How can a binder cover an oily patch while also satisfying the charged side chains and polar backbone around it? That is the problem posed by this site on an archaeal response regulator, where helices bearing leucine, valine and phenylalanine meet exposed loops. The binder is a nanobody (VHH). Nothing here is measured in an experiment: structures and binding effects alike are computed predictions.

Target sequence: MKKIVMVVDDDGEVRKTLVDVLSSFFEVIEASSGEAAVKLFCKHTPHVILMDIAMPGMSGIEATRKIKEKHPRAKVIGLSAYHDTRGQEMLKAGAREVLPKPASLAVLLERIRWHLEHNNNNKRD

Starting nanobody: EVQLQASGGGLVQAGGSLRLSCAASGSFFFILSMAWYRQSPGKERELVAKSKVEKNDYADSVKGRFTISNDAAKNTVDLQMNSLKPEDTAVYYCNAKMLALVGSKSARADVWGQGTQVTVSS

The predicted pose of the binder on its target:
């Protein structure tokens, strides 16, 4: 059974591109806003969330904070736009890591798989 | 603006090897695929090899002889061409399909590099 990855981005072309690529590897659900992401998380409990930081209304930072408050084990990867300096705020909100939005798709896939296989409390020897 | 820079062509004897390289530069979100095409005189451009995320496709005529590889960190794709035949003589073109930045917006783009001549002598 495929793992569930949620893609959160208000830019429709970015979101569609990620869904198209990731659907070959995962079950993908999508949200076009931070508000929708919080709601859909409660309904679907995705295994990993790709969360764009800069969104109108509820930012990715706010959405991550809200998700982590209710679901401390939620696995959030932040996506930071080229000029956005809020990566540290995203980590403080509970994201596992923040990747640049013009990230390589191969790197993104590698990081998704890594987080699917590793829990917050697991330590490497 | 997004650009592709191709290099590595030249003259080689049959049975020899060449390595082509293509690098993408400019403002883009994602590279969806990078590919090599070739065109011989009087023929249409044909796909030689394509690299997508975790999937490579090859033309039947080059399987087992050519290997496409990418370096995602450098946004480059290479074509290692072994056991070259005179039939491989062509101009080779790099192509990338990507989600590019155009100002503050995203847009799908289909970008081509300059051709590089590969000539395989008998």
């Amino acid at each position: 059974m495929k793992k569930i990855v949620m893609v959160v981005d208000d830019d429709g072309e970015v979101r569609k591109t990620l869904v198209d690529v990731l659907s070959s590897f995962f079950e993908v659900i999508e949200a076009s806003s931070g508000e929708a992401a919080v709601k859909l998380f409660c309904k679907h409990t995705p295994h990993v969330i790709l969360m764009d930081i800069a969104m109108p209304g509820m930012s990715g930072i706010e959405a991550t904070r809200k998700i982590k408050e209710k679901h401390p084990r939620a696995k959030v990867i932040g996506l930071s736009a080229y000029h956005d300096t809020r990566g540290q705020e995203m980590l403080k909100a509970g994201a596992r890591e923040v990747l640049p939005k013009p990230a390589s798709l191969a790197v993104l896939l590698e990081r998704i798989r890594w987080h699917l296989e590793h829990n917050n409390n697991n330590k490497r020897d | 603006e997004v650009q592709l820079q191709a290099s590595g062509g030249g003259l080689v004897q049959a049975g020899g090897s060449l390595r082509l390289s293509c690098a993408a530069s400019g403002s883009f979100f994602f590279i969806l695929s990078m590919a090599w095409y070739r065109q011989s005189p009087g023929k249409e451009r044909e796909l030689v090899a394509k690299s997508k995320v975790e999937k490579n496709d090859y033309a039947d005529s080059v399987k087992g002889r050519f290997t496409i590889s990418n370096d995602a960190a450098k946004n480059t794709v290479d074509l290692q061409m072994n056991s070259l035949k005179p039939e491989d003589t062509a101009v080779y073109y790099c192509n990338a399909k990507m989600l590019a930045l155009v100002g503050s917006k995203s847009a799908r783009a289909d970008v081509w590099g300059q051709g590089t001549q590969v000539t395989v002598s008998s």

Numbering runs sequentially along each chain, not by an antibody scheme. Each candidate is built on and compared with the template, meaning the best design so far.

What does p.Phe30Ile do in CDR1?

Prediction: It outperforms the starting design in silico and becomes the template. The binder's Phe30 lies against target Val14, Leu18 and Leu105; isoleucine keeps both leucines and trades Val14 for Val21. The nanobody shifts, bringing its Phe28 onto target Val14, Thr17 and Lys101, while its Leu32 leaves target Thr17 and its Glu54 leaves target Leu109 and Arg113. The benefit may come from this reseating as much as from the smaller side chain itself.

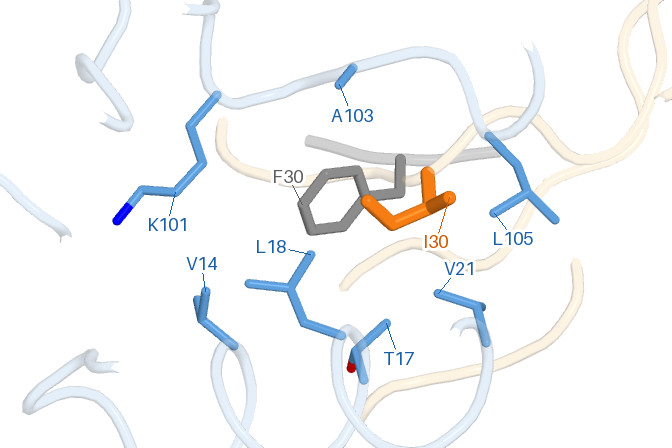
The p.Phe30Ile site, with the old side chain gray, the new one orange and target residues, including Leu18, Val21 and Leu105, blue. Here and below, any dashes link polar atoms that lie close in one sampled model; the discussion ignores those that don't recur across predictions.

How does p.Phe29Ser/p.Ile30Tyr/p.Asn56Leu/p.Met98Leu fare?

Prediction: This candidate is expected to be a stronger binder, and all four substitutions carry forward. Binder Ser29 gives up phenylalanine's contact with target Pro102 but keeps the backbone hydrogen bond to target Ala103. Binder Tyr30 retains target Leu18 and Leu105, exchanging Val21 for Val14 and Ala103. The pose moves again, and binder Phe28 transfers to target Pro102. Binder positions 56 and 98 make no lasting target contact, so CDR1 is the likelier source of the gain, though no substitution is isolated.

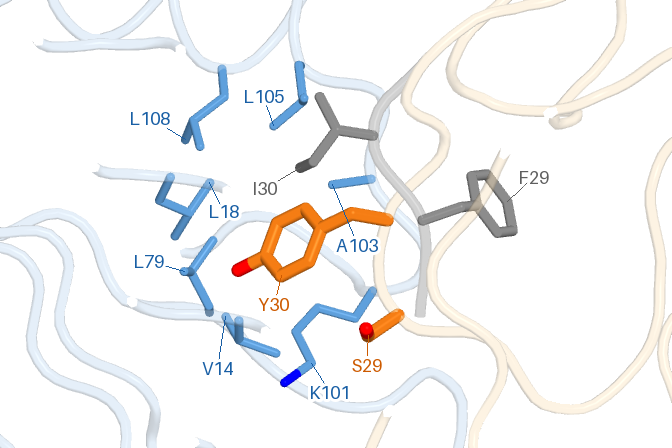
The substitutions p.Phe29Ser/p.Ile30Tyr beside target Val14, Leu18, Ala103 and Leu105.

What follows from p.Lys97Asp/p.Ser104Gly in CDR3?

Prediction: By the model, the nanobody is more likely to bind, so both join the template. Binder position 97 has no stable target partner in either form, and position 104 only grazes target Asp11 before and after. Binder Arg108 even loses its salt bridge to target Glu13 and hydrogen bond to target Thr17. The contacts do not explain the improvement.

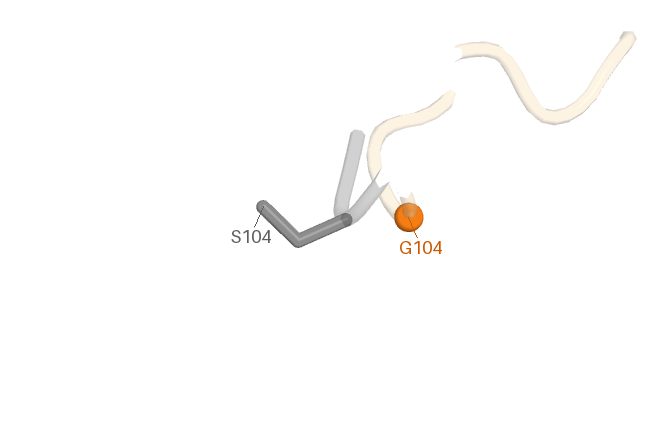
The p.Ser104Gly site, with no target residue near enough to draw.

What happens with p.Tyr30Pro/p.Arg108Pro?

Prediction: The candidate underperforms by a wide margin in silico and is dropped. In the template, Tyr30 nestles among target Val14, Leu18, Lys101, Ala103 and Leu105, while binder Arg108 brushes target Glu13. With the prolines, the nanobody cannot be placed reliably. Removing the aromatic ring and constraining two loop backbones are both plausible causes.

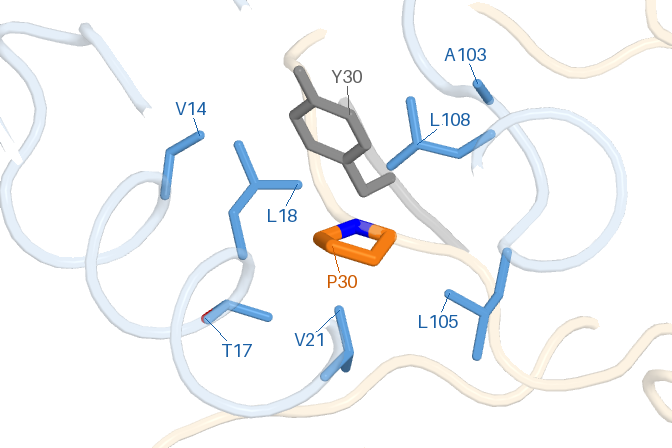
The p.Tyr30Pro site with target Val14, Leu18, Ala103 and Leu105.

How does p.Val53Ala in CDR2 compare?

Prediction: A much weaker binder is expected, and valine stays. Binder Val53 lightly contacts target Val21, Leu105, Ala106 and Leu109; alanine no longer reaches Leu105. The backbone hydrogen bond between binder Ile31 and target Ala103 also disappears, suggesting that valine's bulk helps seat the neighbouring CDR1.

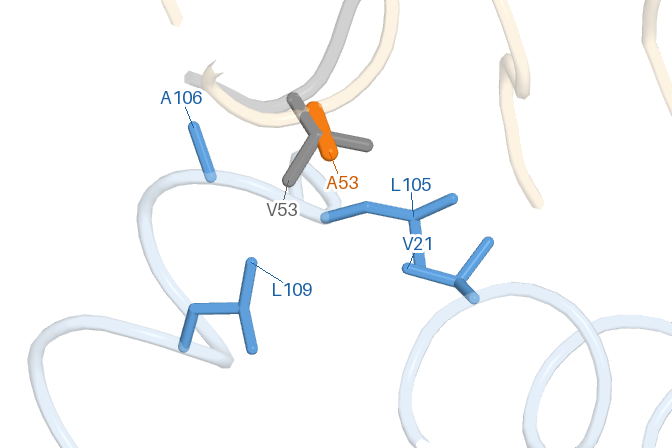
The p.Val53Ala site facing target Val21, Leu105, Ala106 and Leu109.

What is the effect of p.Leu32Pro in CDR1?

Prediction: It underperforms the template in silico and is not kept. Proline meets target Thr17 and Leu105 as leucine does, and CDR2 gains some packing. However, target Ala103 loses its backbone hydrogen bonds with binder Ser29 and Ile31 and its contact with binder Tyr30. Proline's restricted geometry probably pulls the preceding stretch out of alignment.

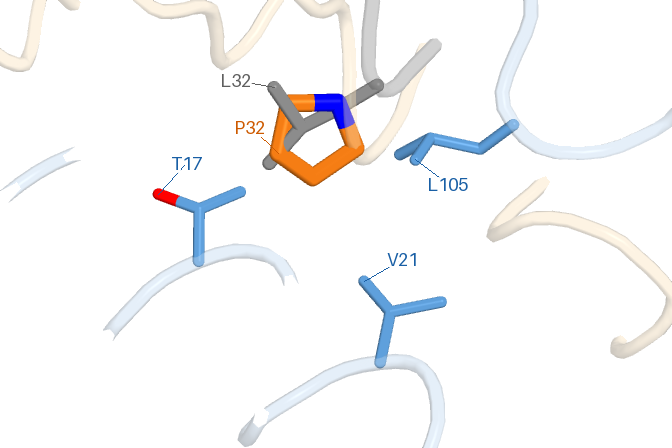
The p.Leu32Pro site next to target Thr17, Val21 and Leu105.

What about p.Val53Ala/p.Lys55Ser?

Prediction: The model makes this candidate far less likely to bind, leaving the template unchanged. Of valine's light contacts with target Val21, Leu105, Ala106 and Leu109, alanine retains only Ala106. Binder position 55 has no persistent target contact as lysine or serine. Since p.Val53Ala alone is also very costly, it is the probable cause.

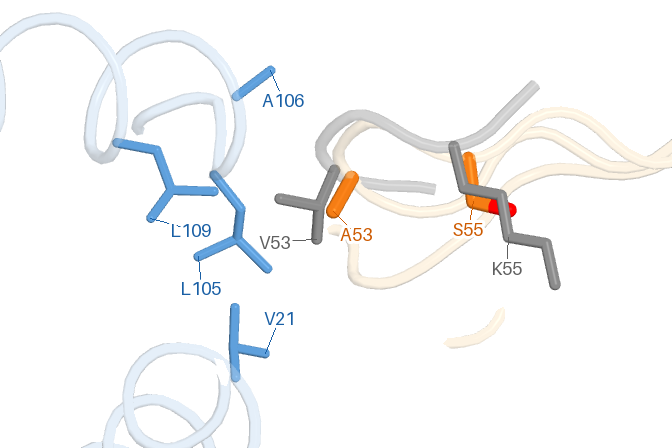
The substitutions p.Val53Ala/p.Lys55Ser with target Val21, Leu105, Ala106 and Leu109.

What does p.Lys105Arg do in CDR3?

Prediction: It performs about the same in silico, and the template keeps lysine. Either side chain merely skims target Asp11, consistent with an exchange of one positive group for another at the edge of the interface.

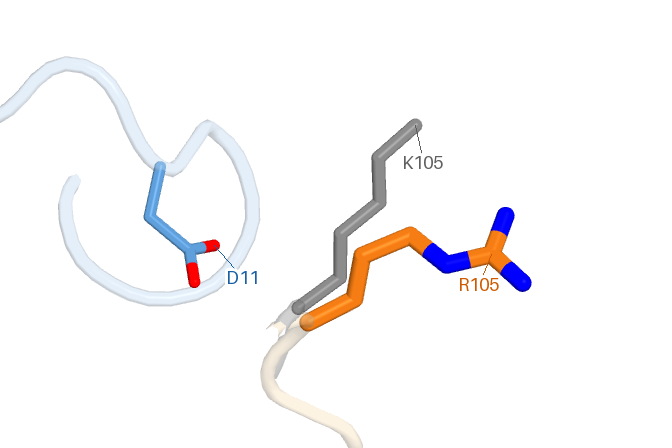
The binder's p.Lys105Arg site near target Asp11.

How does p.Lys52Met in CDR2 fare?

Prediction: This candidate is expected to bind more strongly and becomes the template. Neither lysine nor methionine here holds a steady contact with the target, but binder Val53 now settles against target Leu105, and binder Glu54 against target Phe25. Replacing a charge with a nonpolar chain may help the loop approach this hydrophobic surface.

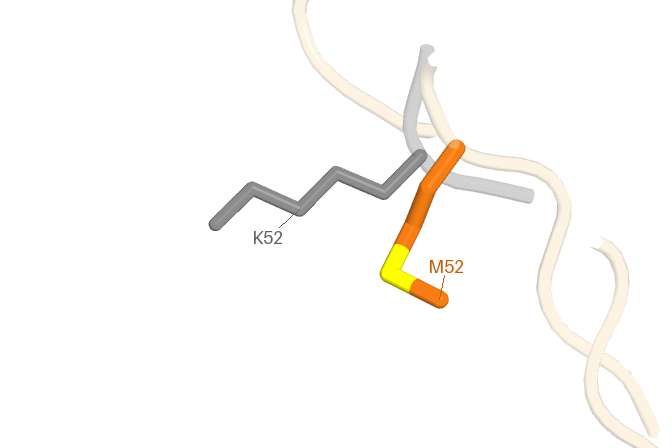
The p.Lys52Met site, with no target residue within drawing range.

What comes of p.Ser29Asn/p.Tyr30Phe/p.Ala107Leu/p.Ala109Glu?

Prediction: In silico it greatly underperforms, and none of the four is retained. Binder Asn29 touches target Val14 in place of serine's backbone bond to target Ala103. Binder Phe30 keeps only target Leu18 and Leu105 of tyrosine's partners. In CDR3, Leu107 loses alanine's faint contact with target Glu13, and position 109 remains unengaged. Backbone bonds from binder Ile31 to target Ala103 and Leu105, and from binder Ser106 to target Asp11, vanish too. Disrupted CDR1 pairing is a likely cause, but no single substitution can be blamed.

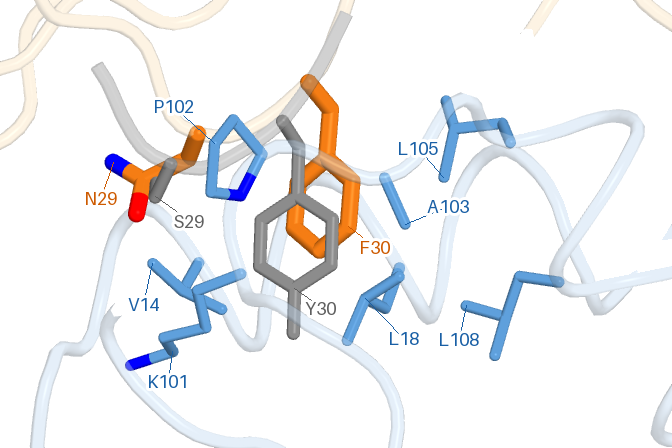
The substitutions p.Ser29Asn/p.Tyr30Phe among target Val14, Leu18, Ala103 and Leu105.

How does p.Ser29Arg/p.Leu99Phe compare?

Prediction: Binding is far less likely by the model, so the template stands. Binder Arg29 forms salt bridges with target Asp9 and Asp52, but lies against the positively charged target Lys101. Target Ala103 loses its backbone bonds to binder residues 29 and 31 and its contact with binder Tyr30, and binder Ser106 loses its backbone bond to target Asp11. Binder Phe99 covers target Glu13, Val14 and Thr17, as leucine does. The new salt bridges apparently cannot repay these losses, to which either substitution may contribute.

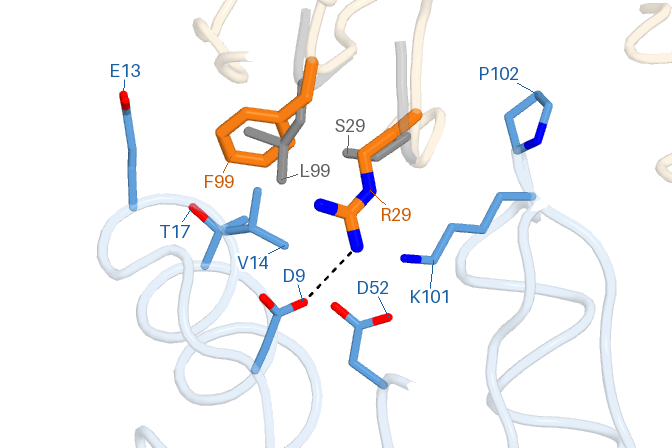
The substitutions p.Ser29Arg/p.Leu99Phe with target Asp9, Glu13, Val14, Asp52 and Lys101.

What happens with p.Ile31Val in CDR1?

Prediction: The candidate outperforms the template in silico and replaces it. Both residues form backbone hydrogen bonds with target Ala103 and Leu105, so the contacts leave the gain unexplained. Valine, also beta-branched but one carbon smaller, may support the same pairing with an easier fit.

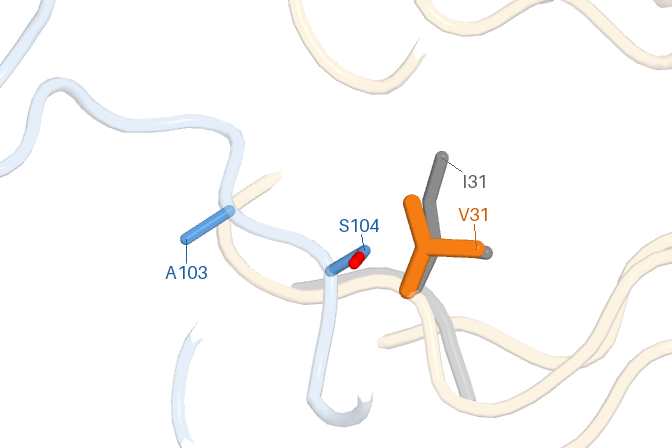
The p.Ile31Val site alongside target Ala103 and Ser104.

What is the effect of p.Ser106Arg in CDR3?

Prediction: It is expected to give a weaker binder, and serine remains. Binder Ser106 hydrogen-bonds to target Asp11 through both backbone and side chain and rests against target Glu13. Arginine contacts both acids but replaces those hydrogen bonds with a salt bridge to Asp11, while binder Tyr30 loses a contact it has by now made with target Leu79. Close hydrogen bonding seems to suit this spot better than a long, charged side chain.

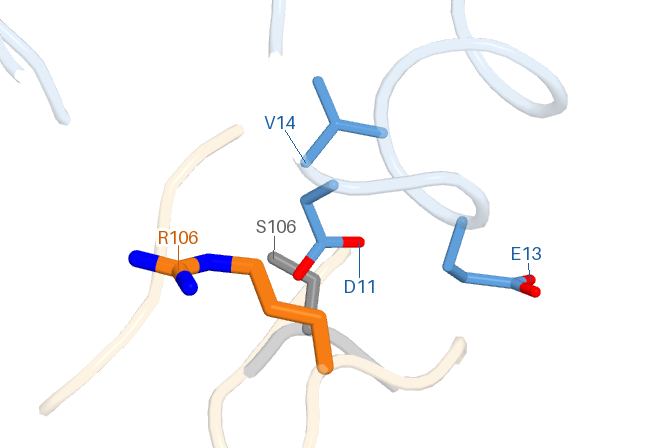
The p.Ser106Arg site beside target Asp11, Glu13 and Val14.

What does p.Val53Tyr do in CDR2?

Prediction: The model rates it less likely to bind, and it is set aside. Tyrosine keeps valine's contacts with target Val21, Phe25, Leu105 and Leu109 and adds Ala106, yet binder Tyr30 parts from target Leu79. The larger ring may nudge CDR1 out of place. Together with the alanine candidates, this suggests that valine is close to the preferred size.

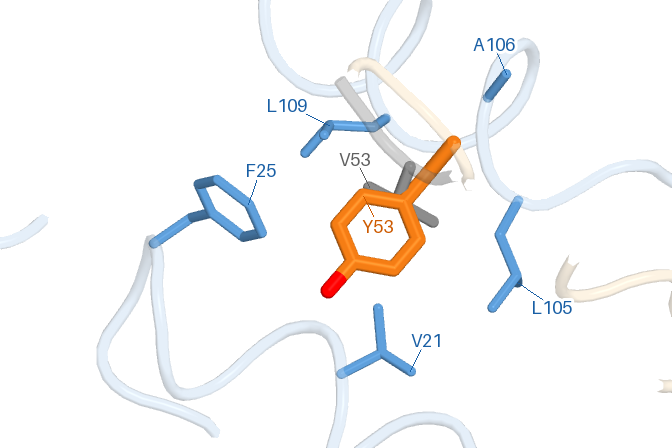
The p.Val53Tyr site against target Val21, Phe25, Leu105, Ala106 and Leu109.

How does p.Tyr30Arg/p.Val31His/p.Lys105Arg/p.Arg108Lys fare?

Prediction: It underperforms severely in silico and is not adopted. No dependable binding arrangement emerges, so its contacts are unknown. In the template, Tyr30 occupies a largely hydrophobic patch and Val31 pairs with the target backbone, whereas binder Lys105 and Arg108 only brush target Asp11 and Glu13, respectively. The CDR1 substitutions are the likelier cause, especially as p.Lys105Arg alone is about neutral.

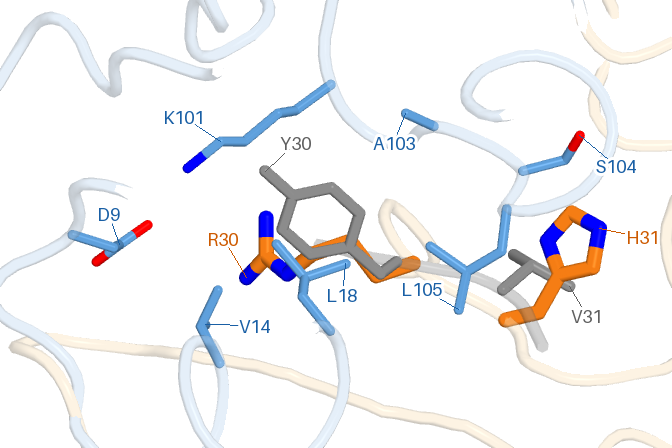
The substitutions p.Tyr30Arg/p.Val31His laid onto the template's pose, with target Val14, Leu18, Lys101, Ala103 and Leu105.

The best design overall is the template reached with p.Ile31Val. Relative to the start, it carries p.Phe29Ser/p.Phe30Tyr/p.Ile31Val/p.Lys52Met/p.Asn56Leu/p.Lys97Asp/p.Met98Leu/p.Ser104Gly. It is expected to be a far stronger binder than the starting nanobody, and its interface is modelled with confidence.

Final nanobody: EVQLQASGGGLVQAGGSLRLSCAASGSFSYVLSMAWYRQSPGKERELVAKSMVEKLDYADSVKGRFTISNDAAKNTVDLQMNSLKPEDTAVYYCNADLLALVGGKSARADVWGQGTQVTVSS

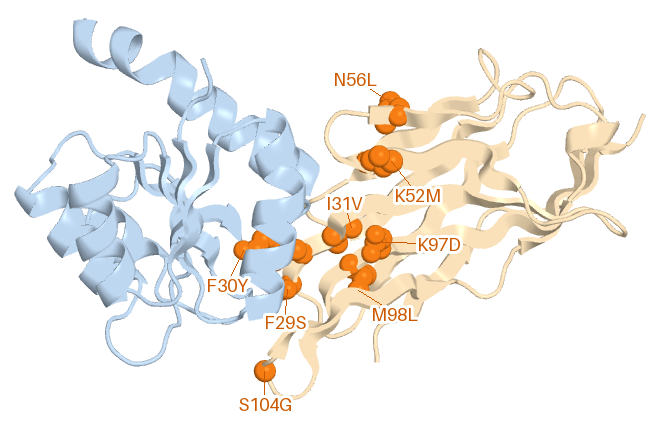
The whole final complex, with the target pale blue, the binder pale orange and side chains that differ from the start as orange spheres.

What does this target want from a binder?

The predictions favor a CDR1 whose backbone pairs with target Ala103 and Leu105, using a small serine at binder position 29 and a compact valine at 31. Between them, Tyr30 spreads across target Val14, Leu18, Leu79, Lys101, Ala103 and Leu105, with binder Phe28 and Leu32 adding hydrophobic contact on either side.

In CDR2, they favor methionine over lysine at 52, a medium-sized valine at 53 against target Val21, Phe25, Leu105 and Leu109, and a glutamate at 54 that pairs with target Arg113. In CDR3, the favored design lays Leu99 over target Glu13, Val14 and Thr17, and its small, polar Ser106 hydrogen-bonds to target Asp11.

The predictions disfavor proline at binder position 32, alanine or tyrosine at 53, and arginine at 106. Candidates replacing binder Ser29 or Tyr30 also do poorly, though always alongside other substitutions. In general, they argue against gaining a salt bridge or extra packing at the expense of the hydrogen bonds to target Ala103 and Asp11.